Substitutions in a nanobody modelled against RNA polymerase II subunit G

The target was DNA-directed RNA polymerase II subunit G from core chlorophytes, possibly a single domain of it: MFFYLALDREVELHPQFFGPRLRQTLEEKLKQTVEGTCSSKYGFIICVTQLHSVGKGVILEGSGFARFKVNYGCIVFRPFKNEVADALVTAVTNMGFFASIGPLNVFVSSHCIPDDFEYSSHGEQFVSEDEMVQIEKGCEVRLRITGAKYQNNTIFCIGTINDNYLGVLKSTVA

The starting nanobody (VHH) was: QVQLVESGGGLVQAGGSLRLSCAASGSILNFMYDGWYRQAPGKQRELVAAIVALEGIKYADSVKGRFTLSRDNAKNTVYLQMNSLKPEDTAVYYCNVIGREQYWGQGTQVTVSS

The predicted pose of the binder on its target:
């Protein structure tokens, strides 16, 4: 899920920012540019942790801005196939349920829910045969990610709870 | 907050066509699920058609071949093209989208006369 990476980025600044605060201004601009963004290669960039190095500026023809190559450390968040994670259920339909893992949205199809659960439209929930366990908005589930796709500057995931050691997390001492 | 605005319902004769629209307000929506449900008087709400991320489009058996679901990402709008309408298609049609939260439209009435 969370990873520390060193990444390169080109950052453009107006010459009015050249001076003793150049490094600080580059870091602020970098954070504004990359934090909270999502890419297919790195996932979500959560935060920039430090500025490792700054290359020499190159003046851009036509604009007068300078381009700096910056190497920086950051924390990223991305899913891996077969990764097990705890998720918060956000919606339940007869087709399955939706859950979140931080910035990730995960769909669990009804076919990926154990066969002893049935959908109840009255409560917008899946209920086990013995009625002891419910999957409803606000509950926590342990799921395995079975697929992910980058689309529209976000990552969509699918998962399953139909396996041993997966499913609704009960209020018990671990 | 996301608000859903439904349009395109109304009265139509059997065999006719209607196109329902559901426009979402606010920023571009990264929904995993966009779809339409319907509810006839005295019946449970039922799925009509949905786009589910990574799984494609699903239709209820009763509407396959007659209804077509599509999405215009630039307009942030989901469309339901309903052709060869039958009196049994008479219902209130609800737009439903799911991302981090679930949202429902107010409903639009579709009435198909014989």
């Amino acid at each position: 899920m969370f990873f520390y990476l060193a990444l390169d980025r080109e950052v453009e600044l107006h010459p009015q920012f050249f001076g003793p605060r150049l490094r600080q201004t580059l870091e602020e601009k970098l954070k504004q540019t990359v934090e909270g963004t999502c890419s297919s290669k790195y996932g979500f960039i959560i935060c920039v942790t430090q500025l490792h190095s700054v290359g020499k500026g190159v003046i851009l023809e036509g604009s007068g801005f300078a381009r700096f190559k910056v190497n920086y450390g950051c924390i990223v968040f991305r899913p891996f196939k077969n990764e097990v994670a705890d998720a918060l259920v956000t919606a339940v339909t007869n087709m399955g349920f939706f859950a979140s893992i931080g910035p990730l949205n995960v769909f669990v199809s009804s076919h990926c829910i154990p066969d002893d659960f049935e959908y109840s439209s009255h409560g917008e929930q899946f209920v086990s045969e013995d009625e002891m366990v419910q999957i409803e908005k606000g509950c926590e589930v342990r799921l395995r990610i079975t697929g992910a796709k980058y689309q529209n500057n976000t990552i969509f995931c699918i998962g399953t709870i139909n396996d041993n050691y997966l499913g609704v997390l009960k209020s018990t001492v671990a | 907050q996301v608000q859903l605005v439904e349009s395109g319902g109304g009265l139509v004769q059997a065999g006719g066509s209607l196109r329902l629209s559901c426009a979402a307000s606010g920023s571009i929506l990264n929904f995993m699920y966009d779809g339409w449900y319907r509810q006839a008087p005295g019946k449970q709400r039922e799925l009509v058609a949905a786009i589910v991320a990574l799984e494609g489009i699903k239709y209820a058996d009763s509407v396959k071949g007659r209804f077509t679901l599509s999405r215009d990402n630039a307009k942030n709008t989901v469309y339901l093209q309903m052709n060869s309408l039958k009196p049994e298609d008479t219902a209130v049609y609800y737009c439903n989208v799911i991302g981090r939260e679930q949202y429902w439209g107010q409903g639009t009435q579709v009435t198909v006369s014989s």

The site lay on the target's strands and adjoining loops. Nanobody CDR1 rested against target F98, N105 to F107 and F156, while CDR2 reached target M95, F107 and the strand residues around F156. CDR3 met target A91, F98, G102 and K137. Numbering is sequential along each chain and follows no antibody scheme, and all substitutions are in the nanobody. Every structure and outcome here was predicted by computation, and none was measured.

In the first trial, scoring M32->Y/K58->Y suggested essentially unchanged binding. M32 had lain against target F98, N105, V106, F107 and F156. The tyrosine kept N105 and F156 and added T154, but lost the other three. Y58 met target M95, as the lysine had. The aromatic rings rearranged the interface without an evident net gain, and the starting sequence remained the working design.

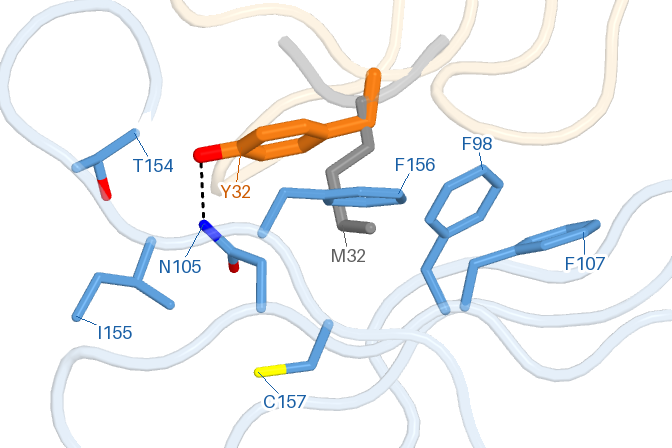
M32->Y is shown with the old side chain in gray, the new one in orange and target residues, including F98, N105, F107 and F156, in blue. Throughout, dashed lines are the polar contacts of just the one model drawn; the discussion ignores those that don't recur across predictions.

It seemed that G99->S, placed in the working design, was inconsequential for predicted binding. The CDR3 glycine had only grazed target T90 and N105, and serine likewise grazed N105. A small polar side chain apparently fitted but found little to do, and it was not kept.

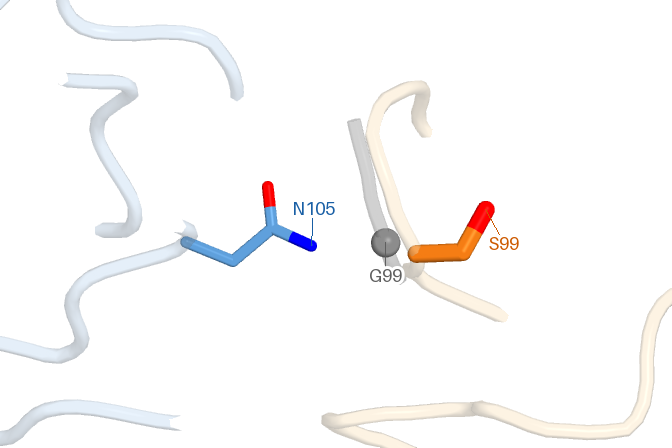
G99->S is shown beside target N105.

The E55->D/R100->G change seemed to make no difference to predicted binding. The shorter acid in CDR2 still reached target F107. Glycine gave up the arginine's hydrogen bond to the backbone of target G102 and merely brushed T90 and N105, which suggested that this bond was worth little. Neither substitution was retained.

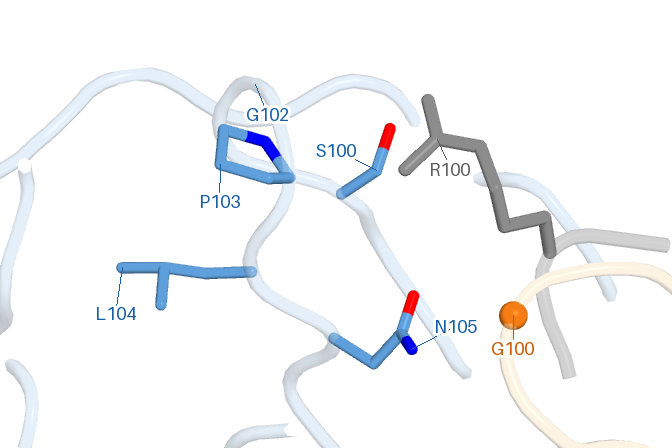
R100->G is shown with target G102, P103 and N105.

Scoring A53->V/R100->H suggested better binding. Valine kept the alanine's contact with target F156 while offering the ring more nonpolar surface. Histidine exchanged the bond to target G102 for packing against P103 and N105 and a hydrogen bond to N105. Nanobody Y33 also gained a contact with target T93. Either substitution could have supplied the benefit, and both entered the working design.

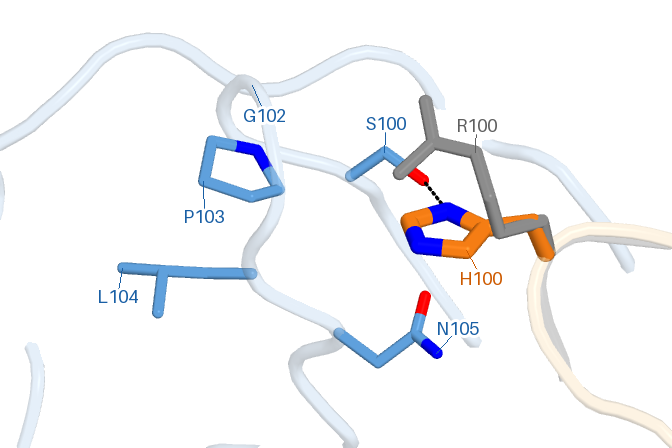
R100->H is shown with target G102, P103 and N105.

In the model, N30->R/Y33->F/G99->N appeared unfavorable to binding. N30 had rested on target T154 and F156, whereas arginine left F156, lay along N152 to T154 and hydrogen-bonded to the N152 backbone. Removing the hydroxyl at position 33 traded target T93 for M95 while preserving F98. N99 remained at the fringe of target T90 and N105. The contacts did not single out a cause, and the set was dropped.

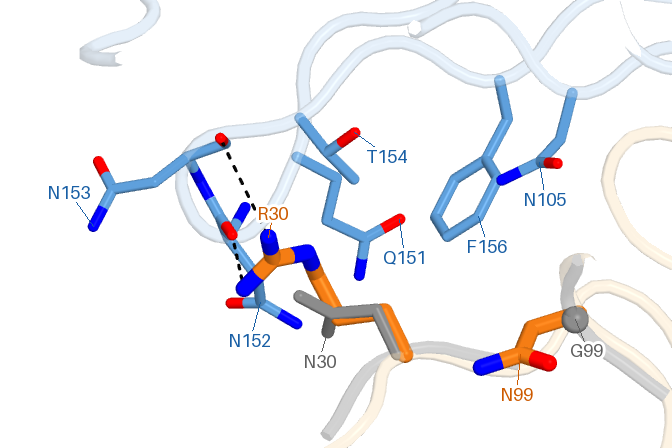
N30->R and G99->N are shown with target N105, N152, T154 and F156.

The A50->V/E55->G change seemed to hurt predicted binding. A50 had been at the edge of target M95 and E55 had leaned on F107, but neither replacement held a consistent contact. Glycine may have left F107 less covered or loosened CDR2, although the branched valine could also have been responsible. The working design was unchanged.

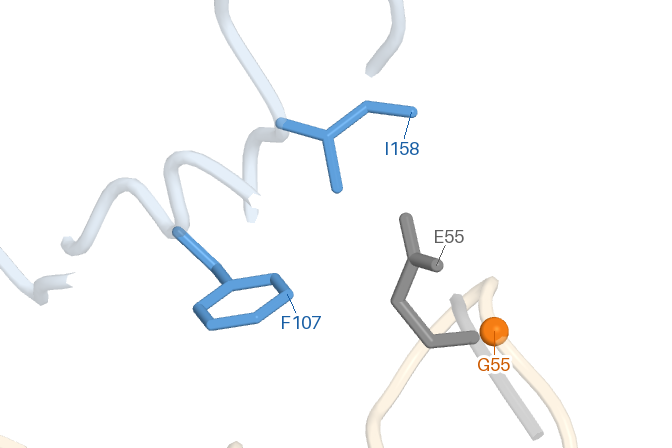
E55->G is shown with target F107 and I158.

Scoring M32->V suggested far poorer binding. The methionine had spanned target F98, N105, V106, F107 and F156, and with valine the complex could not be modelled reliably. A short side chain that branches near the backbone probably could not fill this largely aromatic patch, despite being hydrophobic. M32 was retained.

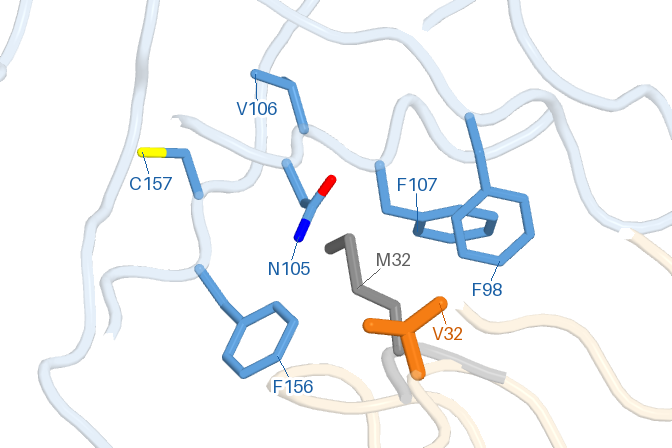
M32->V is shown with target F98, N105, F107 and F156.

The model indicated that I28->D, placed in the working design, was favorable to binding. Neither residue at this CDR1 position kept any regular contact with the target, so the contacts did not explain the gain. An effect on loop shape or overall charge was possible. D28 was carried forward.

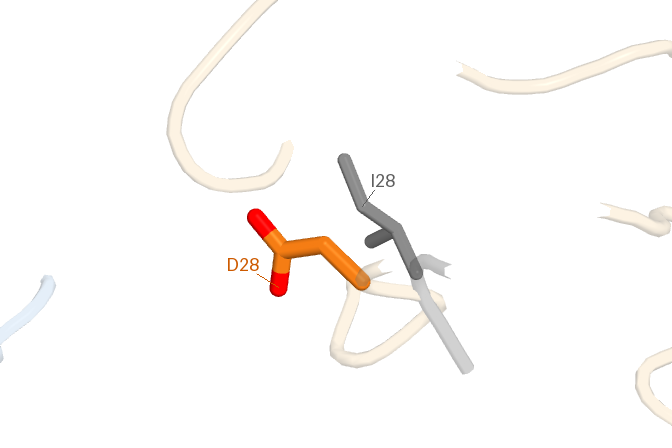
I28->D is shown with no target residue near enough to be drawn.

The V53->W/G99->Y change appeared to weaken predicted binding. Valine had touched only target F156, while tryptophan added K149, C157, I158 and a hydrogen bond to Q151. Where glycine had made only slight contact, Y99 lay against target N105 and F156 and hydrogen-bonded to T154. However, nanobody M32 lost target V106, and nanobody L54 lost target I158. The large rings may have disturbed existing packing that mattered more than what they added, and both were discarded.

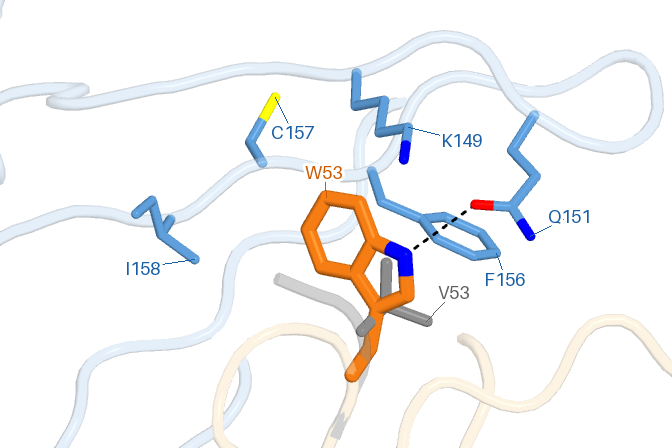
V53->W is shown with target K149, Q151, F156 and I158.

Scoring E55->I/H100->R suggested about the same binding. Isoleucine met target F107, as glutamate had, implying that this contact needed no negative charge. Arginine replaced the histidine's packing and its bond to target N105 with hydrogen bonds to the backbone of G102 and P103. Unless the two effects cancelled, histidine held no clear advantage here. The working design kept E55 and H100.

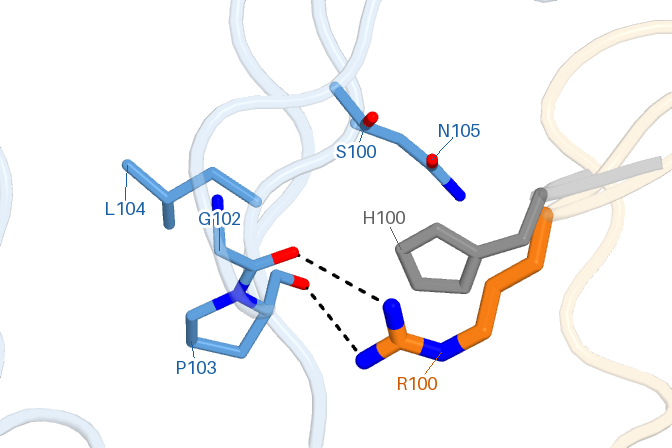
H100->R is shown with target G102, P103 and N105.

It seemed that E55->T/E101->Q had little consequence for predicted binding. Threonine only skimmed target F107 and I158, loosening the glutamate's contact with F107. Nanobody E101 had formed a salt bridge with target K137 in the starting design but no longer had a stable partner, and glutamine found none either. Both charges appeared dispensable, though the pair was not adopted.

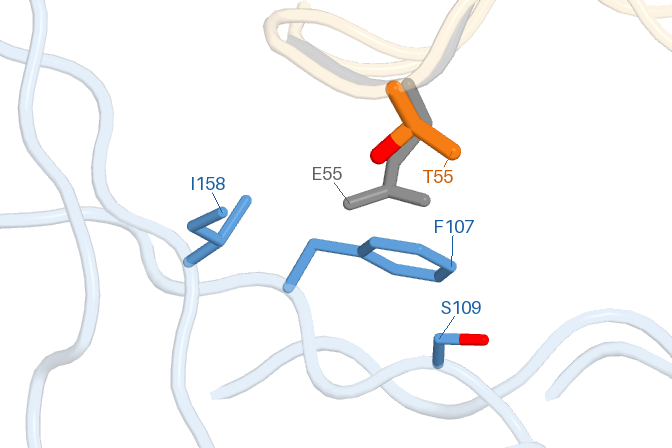
E55->T is shown with target F107, S109 and I158.

The M32->N change seemed to hurt binding in the model. Asparagine kept target F98, N105 and F156 and formed a hydrogen bond to N105, but lost V106 and F107. Framework Q44 also gained a hydrogen bond to target H122. These polar interactions apparently did not make up for the methionine's nonpolar reach, and M32 again stayed.

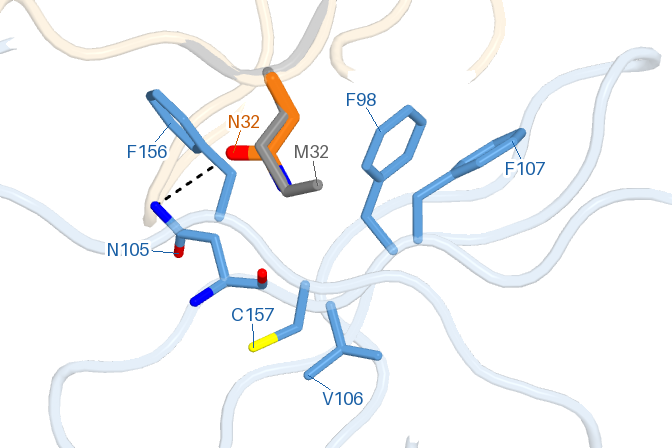
M32->N is shown with target F98, N105, V106, F107 and F156.

Scoring F31->D suggested poorer binding. Both residues at this CDR1 position made only glancing contact with target F156. The hydrogen bond from nanobody H100 to target N105 disappeared, and one from the backbone of nanobody G99 appeared instead. The phenylalanine may have supported the arrangement of the binding loops, making the loss indirect. F31 was kept.

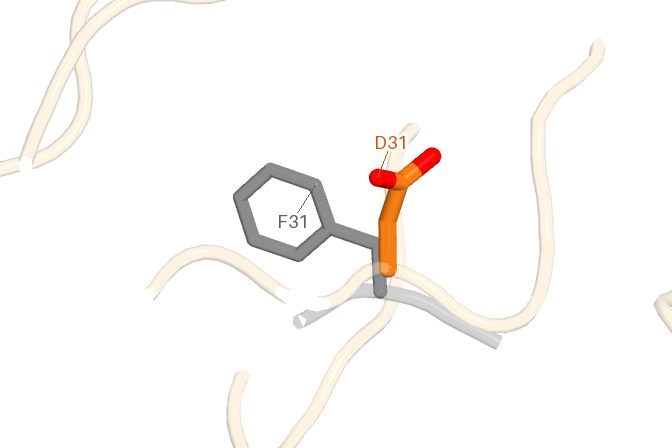
F31->D is shown with no target residue within drawing distance.

When placed in the working design, N30->R/Y33->M/V52->I seemed favorable to predicted binding. Arginine exchanged target F156 for N152, kept T154 and hydrogen-bonded to the N153 backbone. M33 kept target F98 but lost the tyrosine's contact with T93. I52 added target F98 to the valine's M95 and F107. Nearby, nanobody A50 settled against target M95, nanobody E55 reached target I158, and nanobody H100 bonded to the target P103 backbone. A closer hydrophobic fit was a plausible explanation, but no substitution was isolated, and N30->R had also been part of an unfavorable set. All three were carried forward.

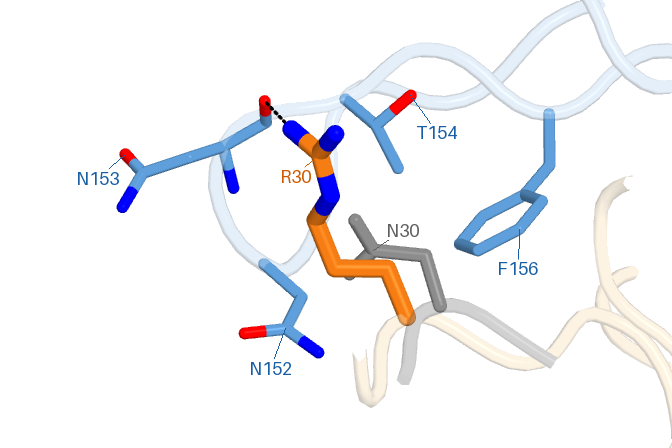
N30->R is shown with target N152, N153, T154 and F156.

The I98->V change seemed to do nothing to predicted binding. Valine in CDR3 touched target A91 and F98 just as isoleucine had, so the extra carbon was apparently unnecessary. The working design kept I98.

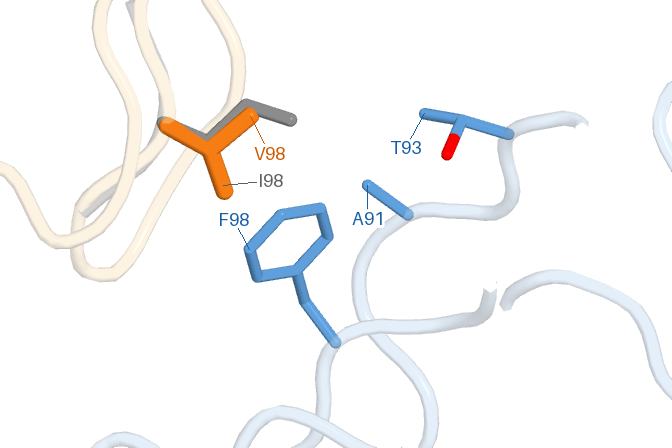
I98->V is shown with target A91, T93 and F98.

The best design overall carried I28->D/N30->R/Y33->M/V52->I/A53->V/R100->H. It had a confidently modelled interface and was predicted to bind far better than the starting nanobody. Its sequence was: QVQLVESGGGLVQAGGSLRLSCAASGSDLRFMMDGWYRQAPGKQRELVAAIIVLEGIKYADSVKGRFTLSRDNAKNTVYLQMNSLKPEDTAVYYCNVIGHEQYWGQGTQVTVSS

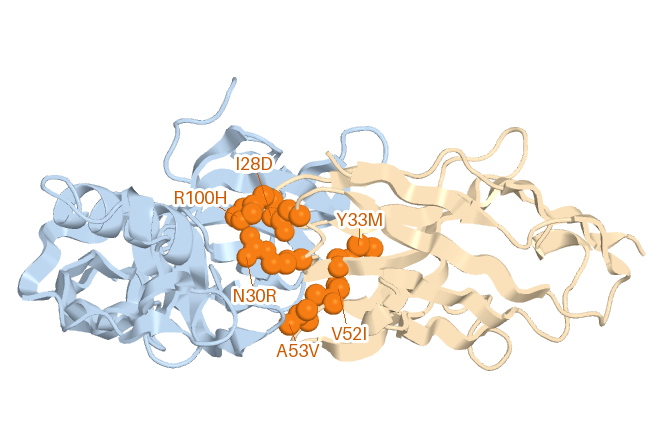
The whole final complex is shown with the target in pale blue, the nanobody in pale orange and side chains that differ from the start as orange spheres.

Overall, the predictions favored close nonpolar coverage of target M95, F98, F107 and F156. The clearest preference was for a long, flexible, hydrophobic side chain at nanobody position 32, where methionine reached all three phenylalanines. Tyrosine was tolerated in a paired change, asparagine was worse and valine far worse. Around it, the best design used aliphatic residues, with M33 and I52 on target F98, V53 on target F156, L54 against target A148, K149, C157 and I158, and isoleucine or valine at 98 on target A91 and F98. L54 was never varied, and the gains involving positions 33, 52 and 53 came only in combinations.

At the rim, the models accommodated hydrogen bonding from nanobody R30 to the target N153 backbone and from histidine or arginine at 100 to the target segment G102 to N105. Position 55 accepted acidic, polar and aliphatic side chains in paired changes. Away from direct contact, the predictions favored aspartate over isoleucine at 28 but phenylalanine over aspartate at 31. They argued against a short branched or polar residue at 32, valine at 50 together with glycine at 55, and large aromatics at 53 and 99 together, even where these added contacts.